Interviewer: The target is the putative bacterial N-acetyltransferase YsnE: MHYTITTATADDTDVAALLVRHMQMMQAESPPESCHVMDPAALVGTGAVLLAARAGDRVLGVGALKPLDAQHGELKSMHTAAEARGKGIAQALVRGLIDMARTKGLHRLSLETGTTRLFAPARALYAAQGFKECPPFGDYHLDPLSVFMTRTI

The starting minibinder is: MTMEDLKKLAIEKAKKFLKENPEIKVLEFETYEYPEGNEIAAVVNVRFSSENKGYKPEKTTSKDNVTTSPVIIPLKGGRFLLVVLIAYRFN

The two are predicted to dock like this:
């Protein structure tokens, strides 16, 4: 499958649809107190940079880089469409977001993901990209359903 | 519950929102489908303009294996994107 990674905006209706899909799926998988997914409107308001993986007219995946401060960014809203999974798209999005973070002068990236089996591929992906488990960052708190991961870039 | 049923429900939800907000000028109306294993989902996107400065977000609701997620994303220049996603999980 041939795809490209490009910057994206919530003005792209296919990107927006996939972001809302991601939000709905995360809300279904966790109790509200353990669900840290941002709705797309809130994500837009944070100054986050979005990337999309596209094949022709289809959006196969999205991911966001949300600034936490001048040195530190958070990866958010990482999602691939079901038909695109297992094809390296999530890895390509993470690499693109790391490159973007470096261009913005960030020195550290962090993320939150789940502890359950559903999230094992995500944890493995991030570990393969040099992320290591860390304590909660920003406004996060310890949660048995959450794993926090970080890396210097 | 079929993909066509979900699309109809999403369209009806979007049309209800538009009826409740007569100041809205619709710019674009699109639908998307997501077949996904044990679940299907339909999305209606409405790009619109309005003099209103913002809209209150509705909460995600669930009933009878149907989950409805209406989201409003503010855009530049007094424009907005309404996203109504309705998903159905098979038994």
């Amino acid at each position: 499958m041939h795809y490209t990674i490009t910057t994206a905006t919530a003005d792209d209706t296919d990107v927006a649809a996939l972001l809302v899909r991601h939000m709905q799926m995360m809300q279904a998988e966790s109790p509200p107190e353990s669900c840290h997914v941002m709705d797309p409107a809130a994500l837009v308001g944070t100054g986050a940079v979005l990337l999309a993986a596209r094949a022709g007219d289809r959006v196969l995946g999205v991911g966001a880089l949300k600034p936490l401060d001048a040195q530190h960014g958070e990866l958010k809203s990482m999602h691939t469409a079901a038909e695109a999974r297992g094809k390296g798209i999530a890895q390509a999005l993470v690499r693109g977001l790391i490159d973007m973070a470096r261009t913005k002068g960030l020195h550290r990236l962090s993320l939150e993901t789940g502890t359950t089996r559903l999230f094992a591929p995500a944890r493995a992906l991030y570990a393969a990209q040099g992320f290591k488990e860390c304590p909660p960052f920003g406004d996060y708190h310890l949660d048995p359903l959450s794993v926090f991961m970080t890396r210097t870039i | 519950m079929t993909m066509e049923d979900l699309k109809k429900l999403a369209i009806e939800k979007a049309k209800k929102f538009l009826k409740e907000n007569p100041e809205i000028k619709v710019l674009e109306f699109e639908t998307y489908e997501y077949p996904e294993g044990n679940e299907i989902a339909a999305v209606v996107n409405v790009r619109f303009s309005s003099e209103n400065k913002g809209y209150k977000p509705e909460k995600t609701t669930s009933k009878d294996n149907v989950t409805t997620s209406p989201v409003i994303i503010p855009l530049k220049g007094g424009r907005f994107l309404l996203v109504v996603l309705i998903a159905y999980r098979f038994n």

Designer: All structures and binding effects here are computed, not measured, and may be mistaken.

Interviewer: In the binder's fourth strand, Ile73 rests against target Ala10, Pro40 and Ala41. What does I73K do?

Designer: Predicted affinity decreases sharply, and the mutant has no reliable bound arrangement. Lysine probably brings a charge into a nonpolar patch that cannot compensate for it.

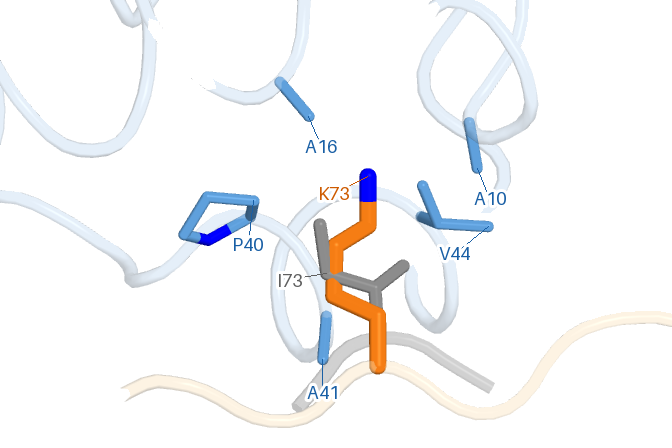
I73K near target Ala10, Pro40 and Ala41, with the old side chain gray, the new one orange and target residues blue. The close-ups each come from a single predicted structure, whose polar contacts are dashed; the description keeps to bonds found in a majority of the models.

Interviewer: On the same strand, Val71 touches target Val20, Met23 and Pro40. How about V71L?

Designer: It is predicted to diminish binding greatly, leaving the binder's placement uncertain. Leucine is also hydrophobic, so its extra size or different branching is the likely problem.

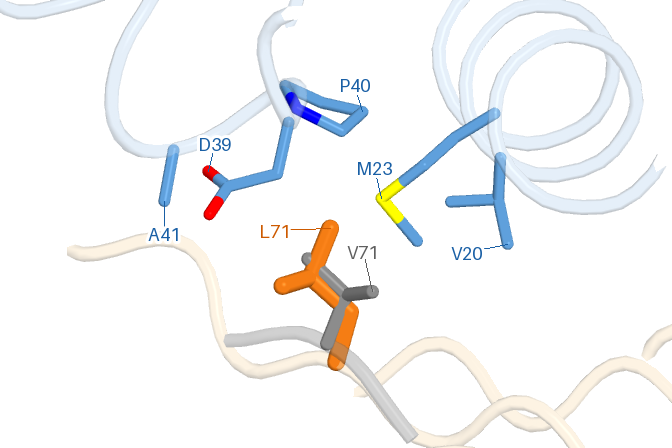
V71L beside target Val20, Met23 and Pro40.

Interviewer: L85D replaces a fifth-strand leucine that lies against target Val20 and Arg21. What follows?

Designer: Predicted affinity is about unchanged, so the starting design remains the incumbent. Asp85 keeps both contacts and forms a salt bridge with Arg21. Elsewhere, binder Ala41 and Val43 meet Arg21 and binder Arg89 pairs with target Glu29, while binder Thr60 loses its hydrogen bond to target Gln27. The gains may just offset the cost of partly burying a charge.

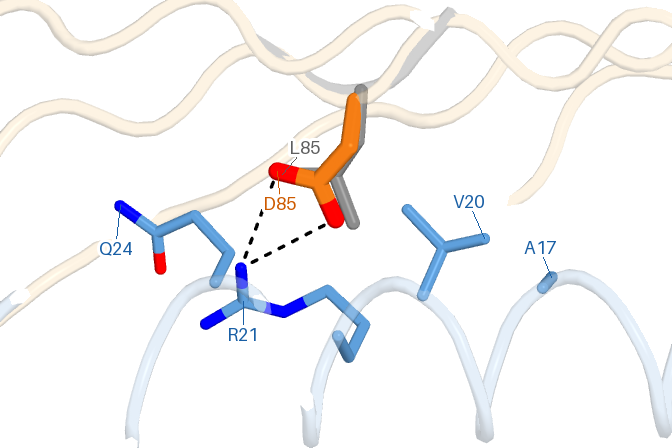
L85D with target Val20 and Arg21.

Interviewer: Binder Ser69, in strand four, hydrogen-bonds to target Gln24. What happens with S69D?

Designer: There is a large decrease in predicted affinity, and no dependable complex emerges. A carboxylate may be too costly to strip of water against this target helix.

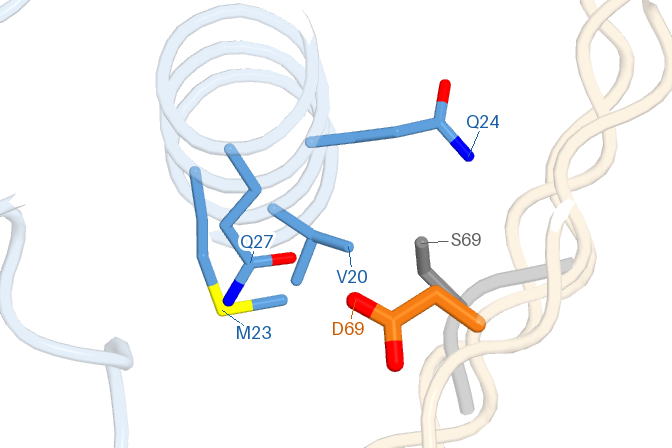
S69D laid onto the earlier design's pose, near target Val20, Met23, Gln24 and Gln27.

Interviewer: In the first strand, binder Glu30 hydrogen-bonds to target Thr13. And E30Q?

Designer: Predicted affinity increases, and this mutant becomes the incumbent. Gln30 also bonds to Thr13, so the contacts don't explain the gain. Removing a charge near the target's acidic residues might help in this particular background.

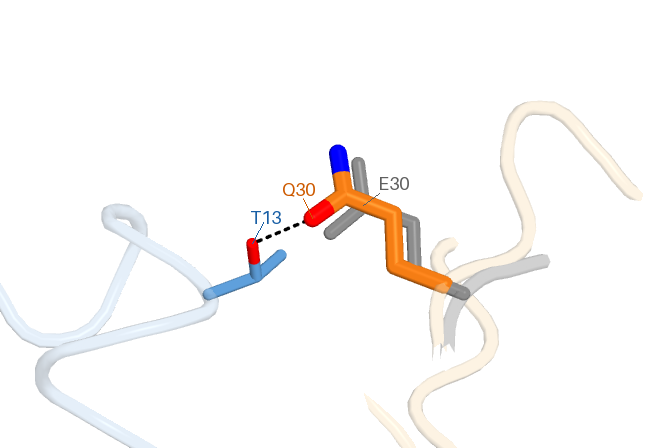
E30Q next to target Thr13.

Interviewer: Binder Thr67, in strand four, leans on target Gln24 and bonds to it through its own backbone. How does T67H compare?

Designer: It is predicted to diminish binding. Histidine retains both interactions, leaving the cause unclear, though threonine's branched side chain may suit a strand better.

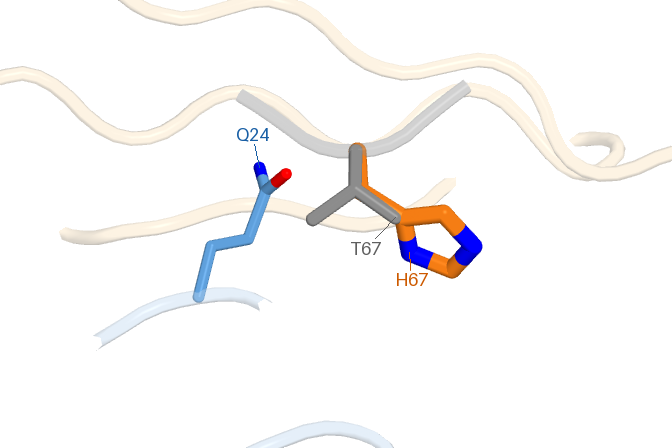
T67H beside target Gln24.

Interviewer: What about L81Y, where the binder's fifth-strand leucine touches target Thr13?

Designer: Predicted affinity decreases steeply. The mutant cannot be placed on the target with confidence, perhaps because the larger, rigid ring has no room.

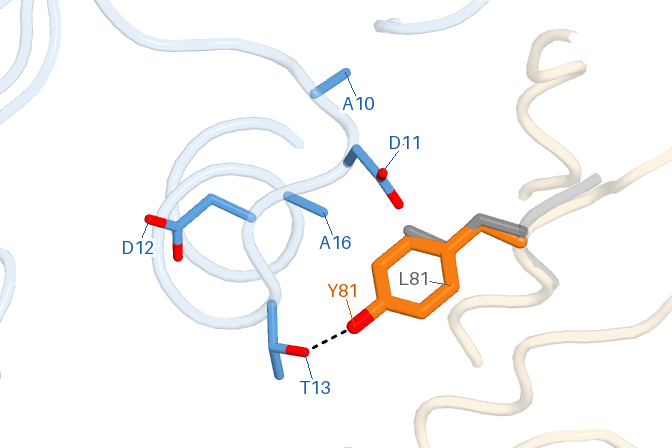
L81Y near target Ala10, Asp11, Thr13 and Ala16.

Interviewer: The binder's own Ala41, in strand two, sits against target Arg21. What does A41S do?

Designer: That mutation is predicted to diminish binding. Serine only grazes Arg21, binder Glu39 loses its salt bridge to that arginine, and binder Tyr32 leaves target Ala17. A hydroxyl may unsettle packing along the arginine's nonpolar stem.

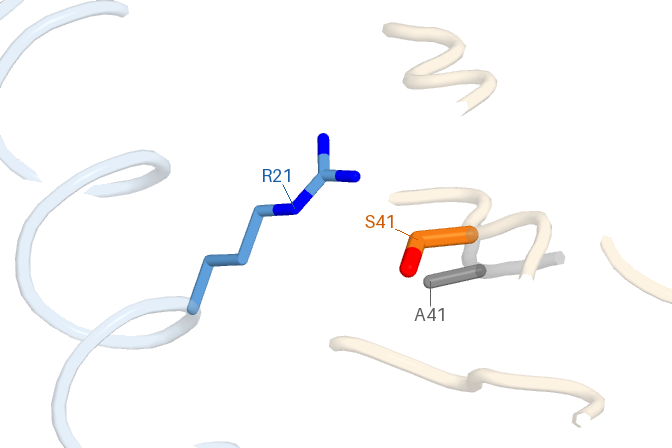
A41S with target Arg21.

Interviewer: Binder Ala87, in strand five, only brushes target Arg21 and Gln24. How does A87N fare?

Designer: Predicted affinity decreases greatly. Asn87 gains a hydrogen bond to Gln24, but binder Tyr34, Thr60 and Ile73 lose contacts with target Leu18, Gln27 and Ala10, respectively. Accommodating the larger polar group probably shifts the wider interface.

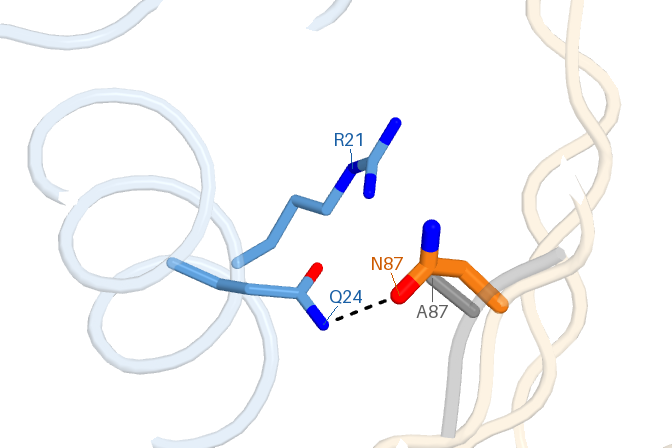
A87N near target Arg21 and Gln24.

Interviewer: On that strand, Val83 meets target Val20. What comes of V83S?

Designer: A decrease in predicted affinity. Serine hardly reaches Val20, and lost hydrophobic packing is the likely cause. Binder Glu39 gains a hydrogen bond to target Gln24, while binder Gln30 and Thr60 lose their bonds to the target and Thr67 loses its packing.

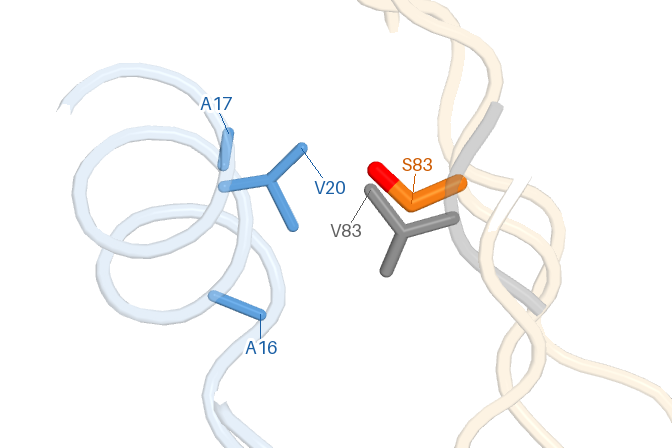
V83S facing target Ala16, Ala17 and Val20.

Interviewer: Back at binder Ser69, with its hydrogen bond to target Gln24, what about S69I?

Designer: It is predicted to boost binding and joins E30Q in the incumbent. Ile69 packs against Gln24, binder Glu39 bonds to that glutamine, and binder Arg89 forms a salt bridge with target Glu29. The same Gln30, Thr60 and Thr67 contacts vanish as with V83S, so those losses alone don't decide the outcome. This site seems to prefer a nonpolar, strand-favoring residue to a polar or acidic one.

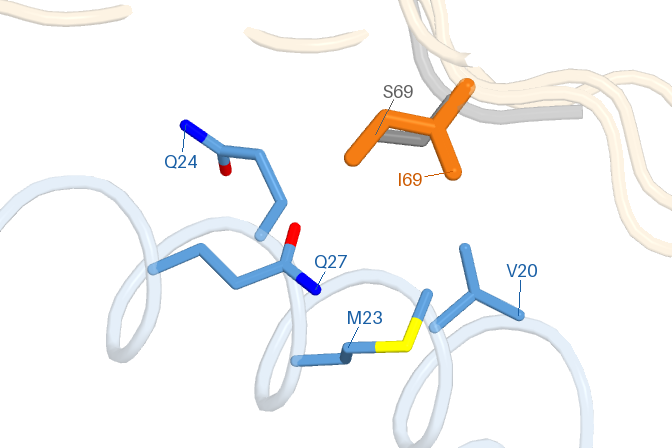
S69I among target Val20, Met23, Gln24 and Gln27.

Interviewer: Binder Glu33, in strand one, has no lasting contact with the target. What is the effect of E33L?

Designer: Predicted affinity decreases. Leucine makes no stable contact either, so the interface offers no explanation. The effect might come through the binder's own fold.

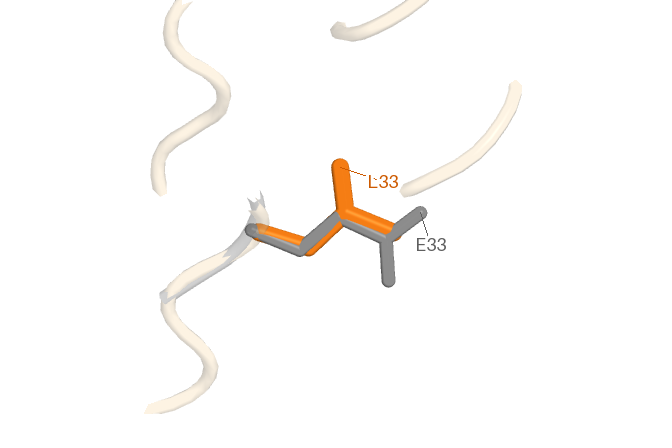
E33L, with no target residue close enough to draw.

Interviewer: Binder Gln30 now rests against target Thr13. What if Q30E restores the glutamate?

Designer: Predicted affinity stays about level, and the incumbent keeps Gln30. Glu30 scarcely touches Thr13. Glutamine's earlier advantage seems to depend on context, perhaps fading once this position no longer hydrogen-bonds to the target.

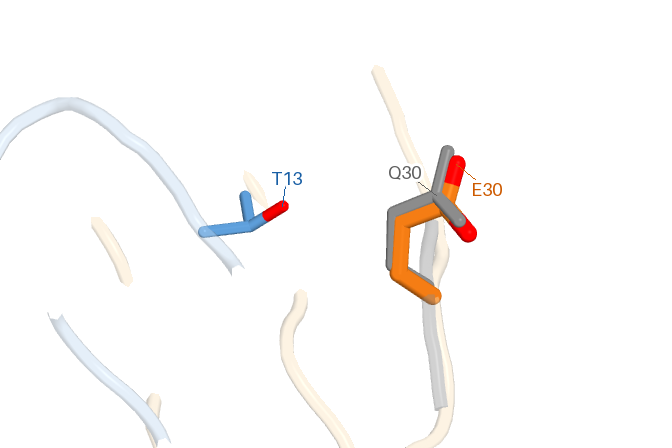
Q30E beside target Thr13.

Interviewer: In strand two, binder Arg47 forms a salt bridge with target Asp11 and hydrogen-bonds to its backbone. And R47K?

Designer: Predicted affinity increases, so the mutation is carried forward. Lys47 preserves both interactions, binder Leu75 gains contact with target Ala10, and binder Glu39 trades its salt bridge with target Arg21 for a backbone hydrogen bond. The slimmer lysine may let the binder settle better against the Asp11 loop.

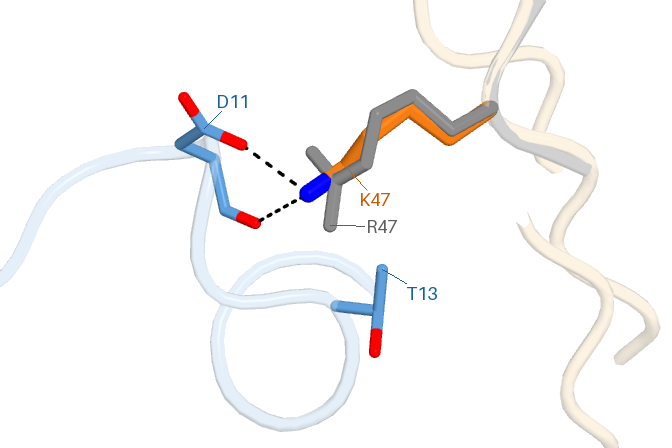
R47K with target Asp11 and Thr13.

Interviewer: Binder Arg79, in strand five, also pairs with target Asp11. What does R79K do?

Designer: It is predicted to diminish binding severely. Lys79 makes no persistent target contact, and the backbone bond from binder Glu39 to target Arg21 disappears. This position probably needs arginine's longer reach and broader charged group.

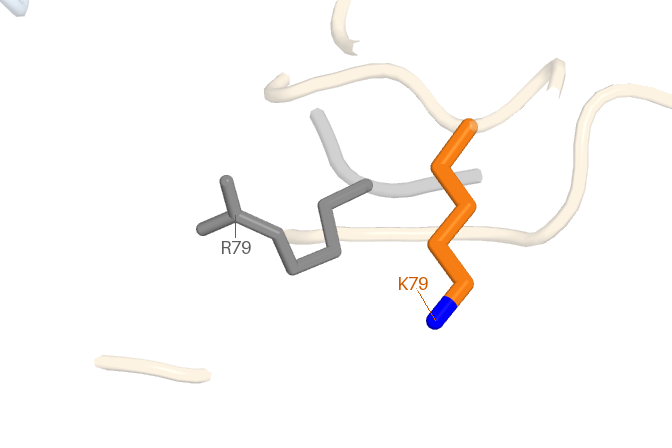
R79K, with the old binder laid onto the new pose and no target residue near enough to draw.

Interviewer: Which design ranks highest overall?

Designer: The one carrying E30Q, R47K and S69I, with a confidently modelled interface and predicted affinity far above the start: MTMEDLKKLAIEKAKKFLKENPEIKVLEFQTYEYPEGNEIAAVVNVKFSSENKGYKPEKTTSKDNVTTIPVIIPLKGGRFLLVVLIAYRFN

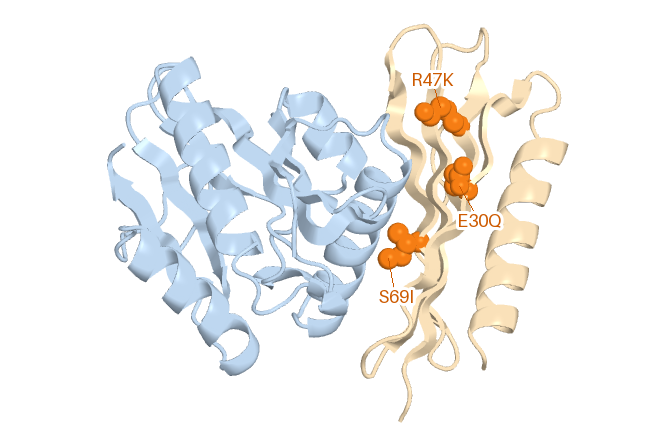
The whole final complex, with the target pale blue, the binder pale orange and side chains that differ from the start as orange spheres.

Interviewer: What does this target want from a binder?

Designer: The predictions favor a closely fitted, largely nonpolar sheet face. Binder Val71 and Val83 cover target Val20, binder Ile69 lies against target Gln24, and binder Ile73 meets target Ala10, Ala41 and Val44. Leucine suits binder position 81 by target Thr13, and alanines suit binder positions 41 and 87, by target Arg21 and Gln24.

Target Asp11 is best served by positive partners, with lysine preferred at binder position 47 and arginine at 79. Binder position 85 tolerates aspartate, probably because target Arg21 can pair with it, and position 30 takes glutamine or glutamate once Ile69 is present.

The predictions disfavor lysine at binder position 73, aspartate at 69, extra bulk at 71 or 81, and polar replacements at 41, 83 or 87, even when a new hydrogen bond forms. They also favor keeping binder Thr67 and Glu33, for reasons the contacts don't reveal.